# Nanobody design against a phage gp6-like head-tail connector protein

The target was the phage gp6-like head-tail connector protein from Lachnospiraceae.

Target sequence: MTAYVEYEFYANDYLNGKQNVIDEKDFSYWAFMASAEIARNTFNRIDTAAIPDEARYCCCEIAEKLCAFEKMKDDSGRILQSYGNDGETGTYMAGDMTENAVNNSIHKIIRKWLGNTGLLYCGV

Starting nanobody, numbered sequentially along the chain: QVQLVESGGGLVQAGGSLRLSCAASGSVSSILIVGWYRQAPGKERELVAAIIVGAGPTYYADSVKGRFTISRDNAKNTVYLQMNSLKPEDTAVYYCAARLTSGWPLYWGQGTQVTVSS

All structures and outcomes here were computed rather than measured, with each effect obtained by comparing modelled interfaces.

## The CDR3 tryptophan and the CDR2 edge

W104Y, in CDR3, lowered predicted affinity relative to the starting nanobody. The tryptophan had rested against target V102 and N103 and formed a hydrogen bond with N103. Tyrosine leaned on target E99 instead, and the binder's pose shifted, so the loss could not be pinned on any single contact. The substitution was dropped.

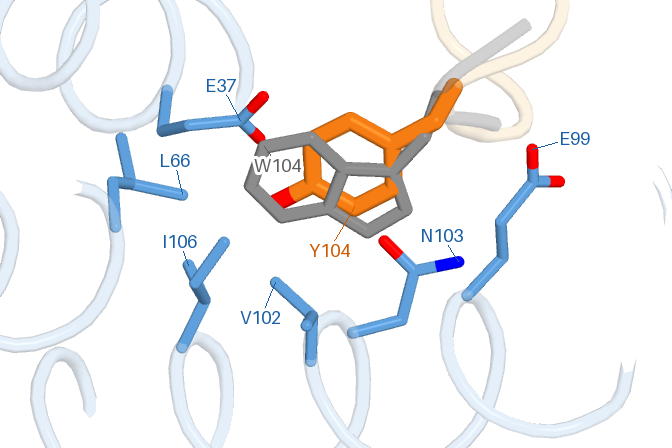
W104Y near target E99, V102 and N103, with the old binder laid onto the new pose, the old side chain in gray, the new one in orange and target residues in blue. Throughout, dashed lines are the polar contacts of just the one model drawn; the discussion ignores those that don't recur across predictions.

With T58K, in CDR2, predicted affinity was higher, and this variant became the parent sequence. Threonine and lysine made the same backbone-to-backbone hydrogen bond with target M1. The neighboring binder residue P57 gained contact with target S35, which suggested an indirect effect on how the loop sat.

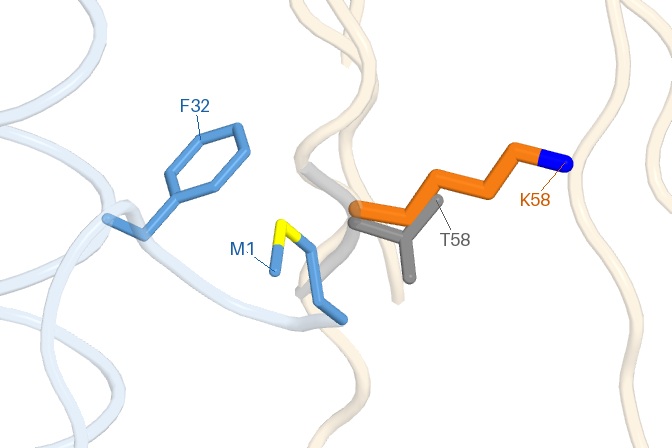
T58K with target M1 and F32.

Predicted affinity was much lower for W104T. In the parent sequence, the tryptophan now lay against target L66, E99, V102 and I106, still hydrogen bonded to N103. Threonine held no lasting contact with the target, and binder P57 lost S35. A short, branched side chain was probably unable to reach this largely nonpolar patch.

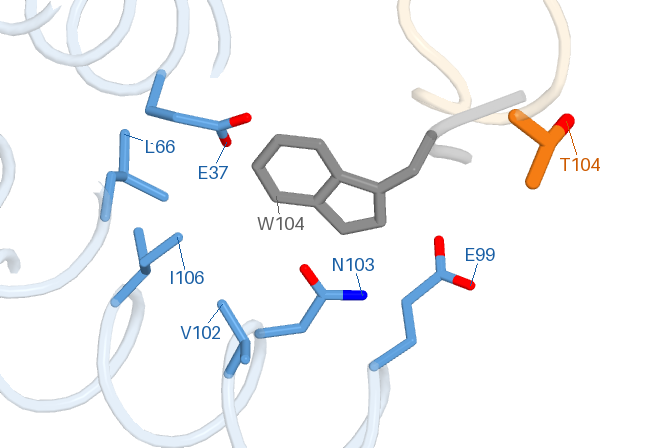
W104T with target L66, E99, V102, N103 and I106.

A55L, in CDR2, also gave a much lower predicted affinity. Alanine had only grazed target Y4, A39 and N44. The larger leucine brushed just N44, while binder P57 picked up target T2. These small changes did not explain so large a loss, though the loop may have had little room for leucine.

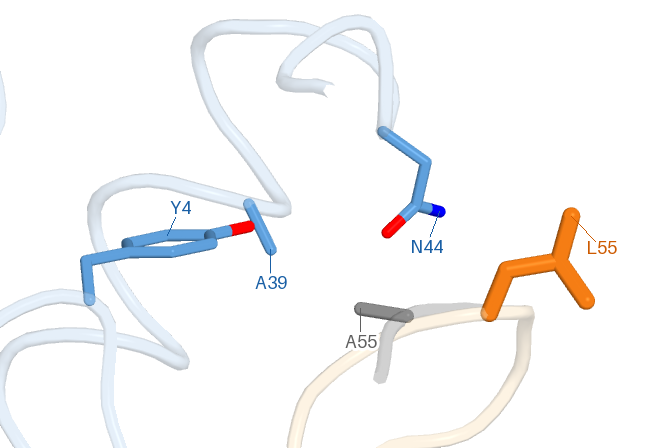
A55L with target Y4, A39 and N44.

W104H left predicted affinity about the same, and tryptophan was retained. Histidine gave up the tryptophan's nonpolar contacts and its hydrogen bond, keeping only a faint touch on target E99, while binder R99 gained contact with target M33. The contacts did not explain why histidine was tolerated when tyrosine and threonine were not.

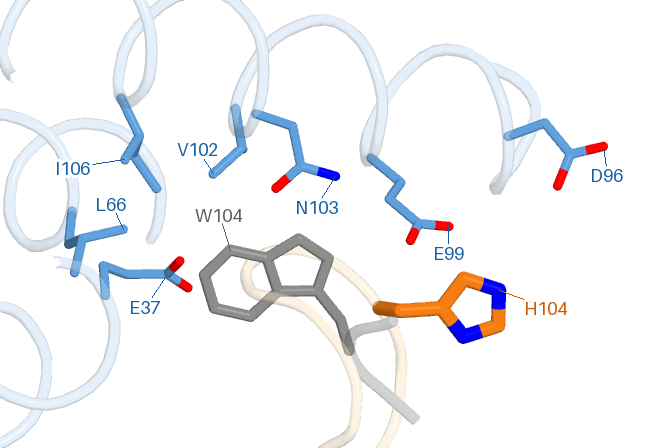
W104H with target L66, D96, E99, V102, N103 and I106.

## Around target R40 and F32

The CDR3 substitution T101Y lowered predicted affinity. Both threonine and tyrosine lay against target R40, so the ring found no new partner. Elsewhere, binder P57 traded target S35 for M1 and T2, binder I33 lost target M33, and binder W104 lost target V102. Accommodating the bulky ring may have disturbed the wider fit.

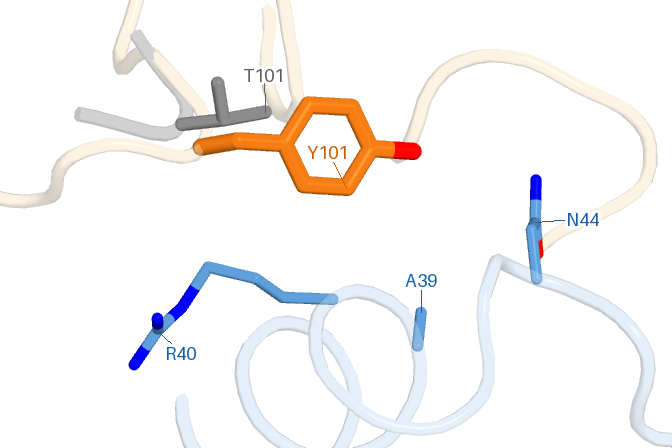
T101Y with target A39, R40 and N44.

Predicted affinity was also lower with L32G, in CDR1. Leucine had covered target A36 and R40, whereas glycine made no consistent contact. Binder W104 gained target F69 but lost I106 and the hydrogen bond to N103. Leucine likely suited this spot because it could bury both the alanine methyl group and the hydrocarbon stem of the arginine.

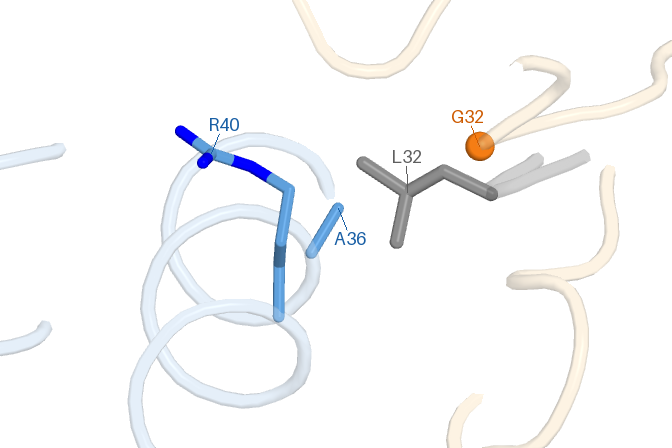
L32G with target A36 and R40.

For Y59N, in CDR2, predicted affinity was much lower. The tyrosine had sat against target S28, Y29 and F32, while asparagine reached only T2 and F32. Binder P57 also lost target S35, and W104 lost its hydrogen bond. A small amide was probably a poor replacement for a broad ring on this aromatic stretch of helix.

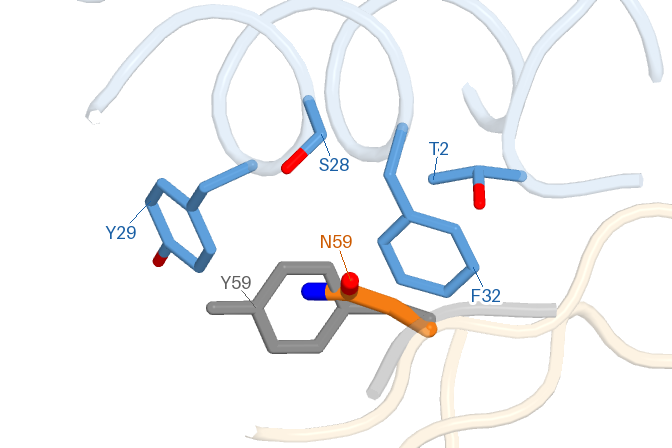
Y59N with target T2, S28, Y29 and F32.

## Loop contacts at target M1, R40 and F32

K58I made little difference to predicted affinity, so lysine stayed. The backbone hydrogen bond to target M1 survived, although binder I33 lost contact with target M33. Since an uncharged side chain did about as well, lysine's advantage over threonine was unlikely to have come from its charge.

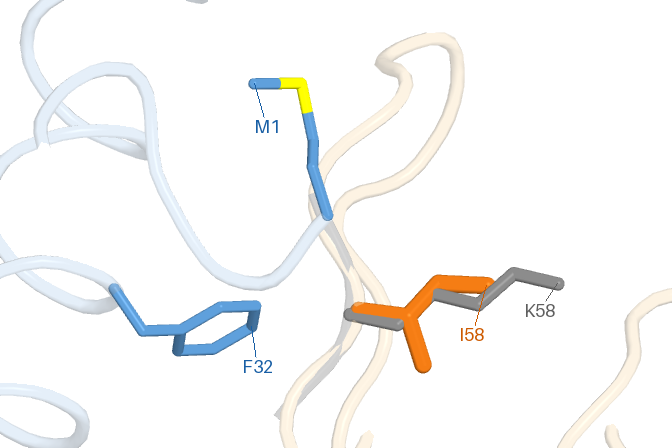
K58I with target M1 and F32.

Predicted affinity was essentially unchanged by T101N, which was not carried forward. Asparagine stayed against target R40, as threonine had, and added a hydrogen bond to it involving the backbone. Binder P57 lost target S35, so that contact did not appear essential. A small polar residue seemed to fit beside the arginine.

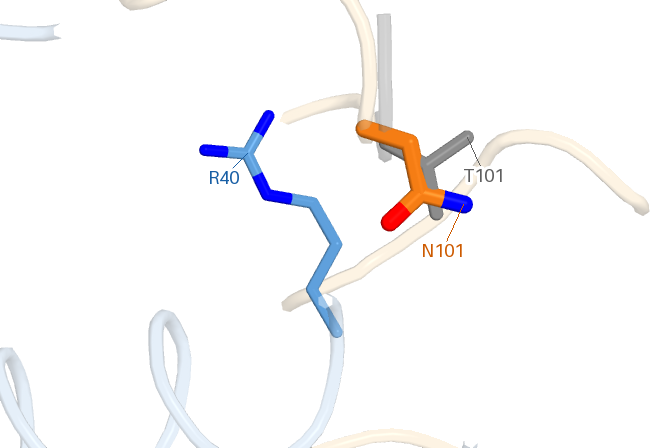
T101N with target R40.

A50E, in CDR2, resulted in lower predicted affinity. Both alanine and glutamate contacted target F32. Binder R99 gained a hydrogen bond to target Y29 and contact with M33, and binder L100 gained a backbone hydrogen bond to target R40. However, binder P57, T101 and W104 lost target S35, R40 and V102, respectively. The cost of placing a larger, charged group against a phenyl ring may have outweighed the new bonds.

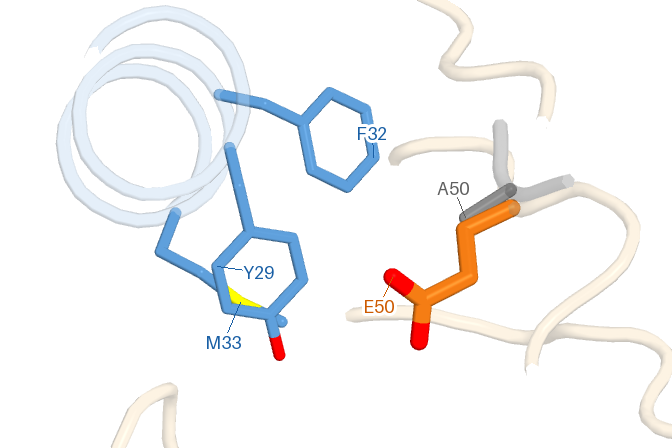
A50E with target Y29, F32 and M33.

With T101I, predicted affinity was much lower. Isoleucine still contacted target R40, and the only contact lost was between binder P57 and target S35, which left the size of the drop unexplained. Together with the tyrosine and asparagine variants, it suggested that position 101 preferred a small polar side chain to a larger, more hydrophobic one.

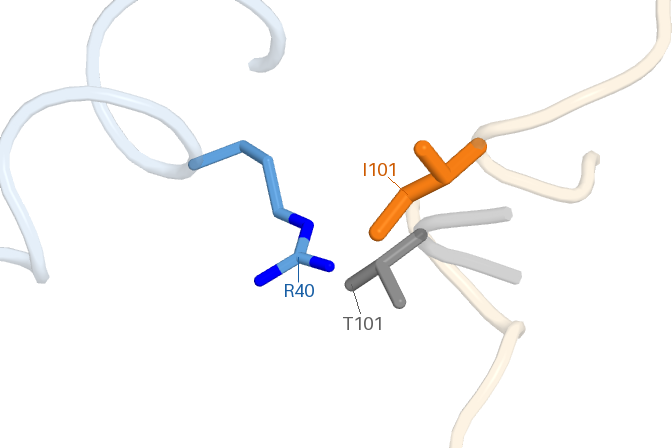
T101I with target R40.

## CDR2 and the target's N-terminal segment

P57R, in CDR2, led to a much lower predicted affinity. Proline had nestled against target A3, Y4, F32 and S35. The arginine variant could not be placed reliably on the target, so its contacts could not be interpreted. A long, charged side chain may have been hard to house in this mostly nonpolar site.

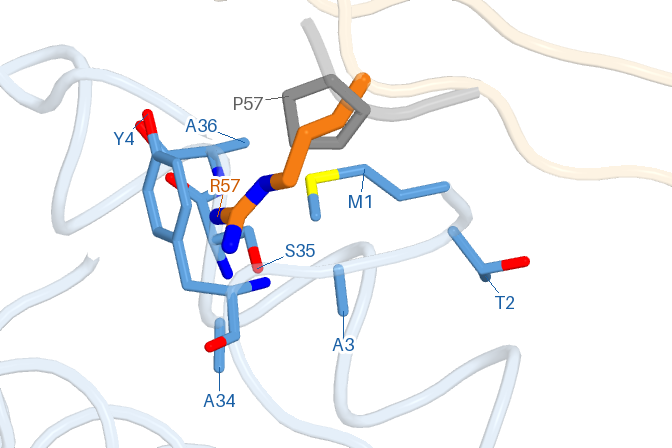
P57R laid onto the earlier design's pose, with target M1, T2, A3, Y4, S35 and A36.

Predicted affinity was higher with P57L, and this variant, which kept K58, became the parent sequence. Leucine retained the proline's contacts with target A3 and Y4 and exchanged F32 and S35 for M1 and T2. Binder K58 added a backbone hydrogen bond to target T2, and binder Y59 also came to rest against T2. Leucine probably supplied nonpolar surface along the N-terminal segment, and removing the proline ring may have freed the backbone to pair with it more closely.

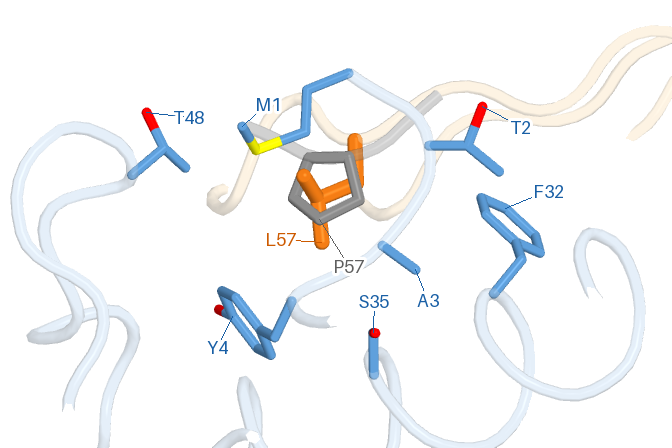
P57L with target M1, T2, A3, Y4, F32 and S35.

L57S made predicted affinity much lower. Where leucine had lain along target M1 through Y4, serine only skimmed M1, T2 and F32. Serine also lacks proline's backbone constraint, so the benefit of leucine likely depended on its hydrophobic side chain and not on backbone freedom alone.

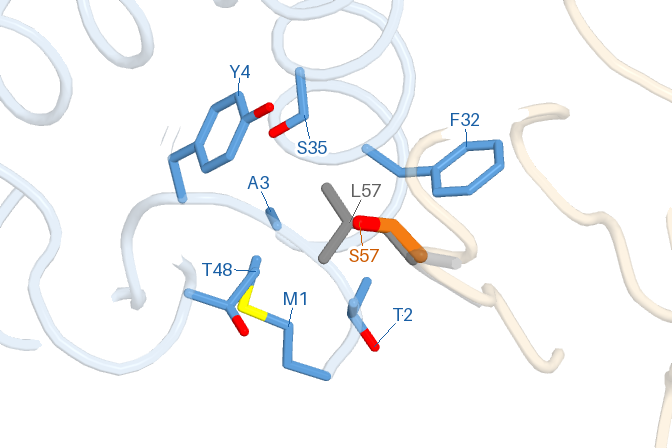
L57S with target M1, T2, A3, Y4 and F32.

Y59F produced no clear change in predicted affinity, and tyrosine was kept. Phenylalanine made the same contacts with target T2, S28, Y29 and F32. Set beside the asparagine variant, this suggested that the aromatic ring mattered and the hydroxyl was dispensable.

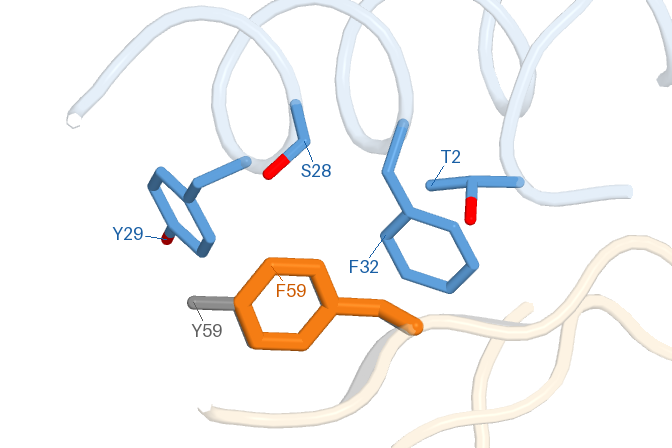
Y59F with target T2, S28, Y29 and F32.

## The resulting interface

The best design carried P57L+T58K. Its predicted affinity was much higher than that of the starting nanobody, and its interface was modelled with confidence.

Final sequence: QVQLVESGGGLVQAGGSLRLSCAASGSVSSILIVGWYRQAPGKERELVAAIIVGAGLKYYADSVKGRFTISRDNAKNTVYLQMNSLKPEDTAVYYCAARLTSGWPLYWGQGTQVTVSS

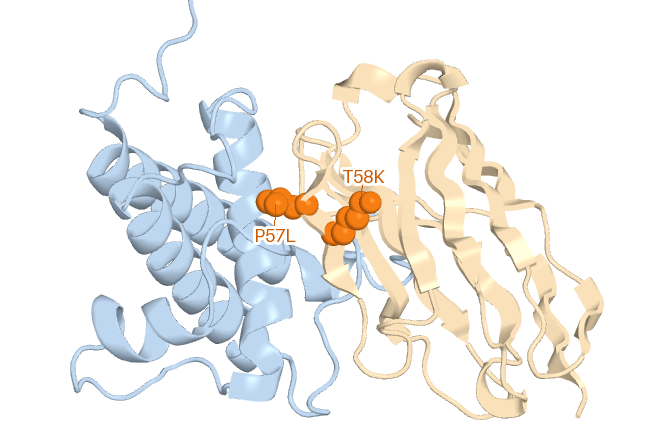
The whole final complex, with the target in pale blue, the binder in pale orange and the side chains changed by P57L+T58K as orange spheres.

Along the target's N-terminal segment, the predictions favored leucine at binder position 57 and backbone hydrogen bonds from position 58, where lysine and isoleucine did about equally well. Against target Y29 and F32, they favored an aromatic ring at binder position 59, with alanine preferred to glutamate at 50. Near target R40, they favored leucine at binder position 32 and a small polar residue at 101. Tryptophan at binder position 104 covered the patch around target L66 and I106, although histidine was tolerated.

Binder I33, L47 and I52 also lay against the target helix that carried F32, and binder R99 formed a salt bridge with target E37, but these positions were never varied.

The predictions argued against added bulk at binder positions 55 and 101, a negative charge at 50, arginine or serine at 57, glycine at 32, asparagine at 59, and tyrosine or threonine at 104.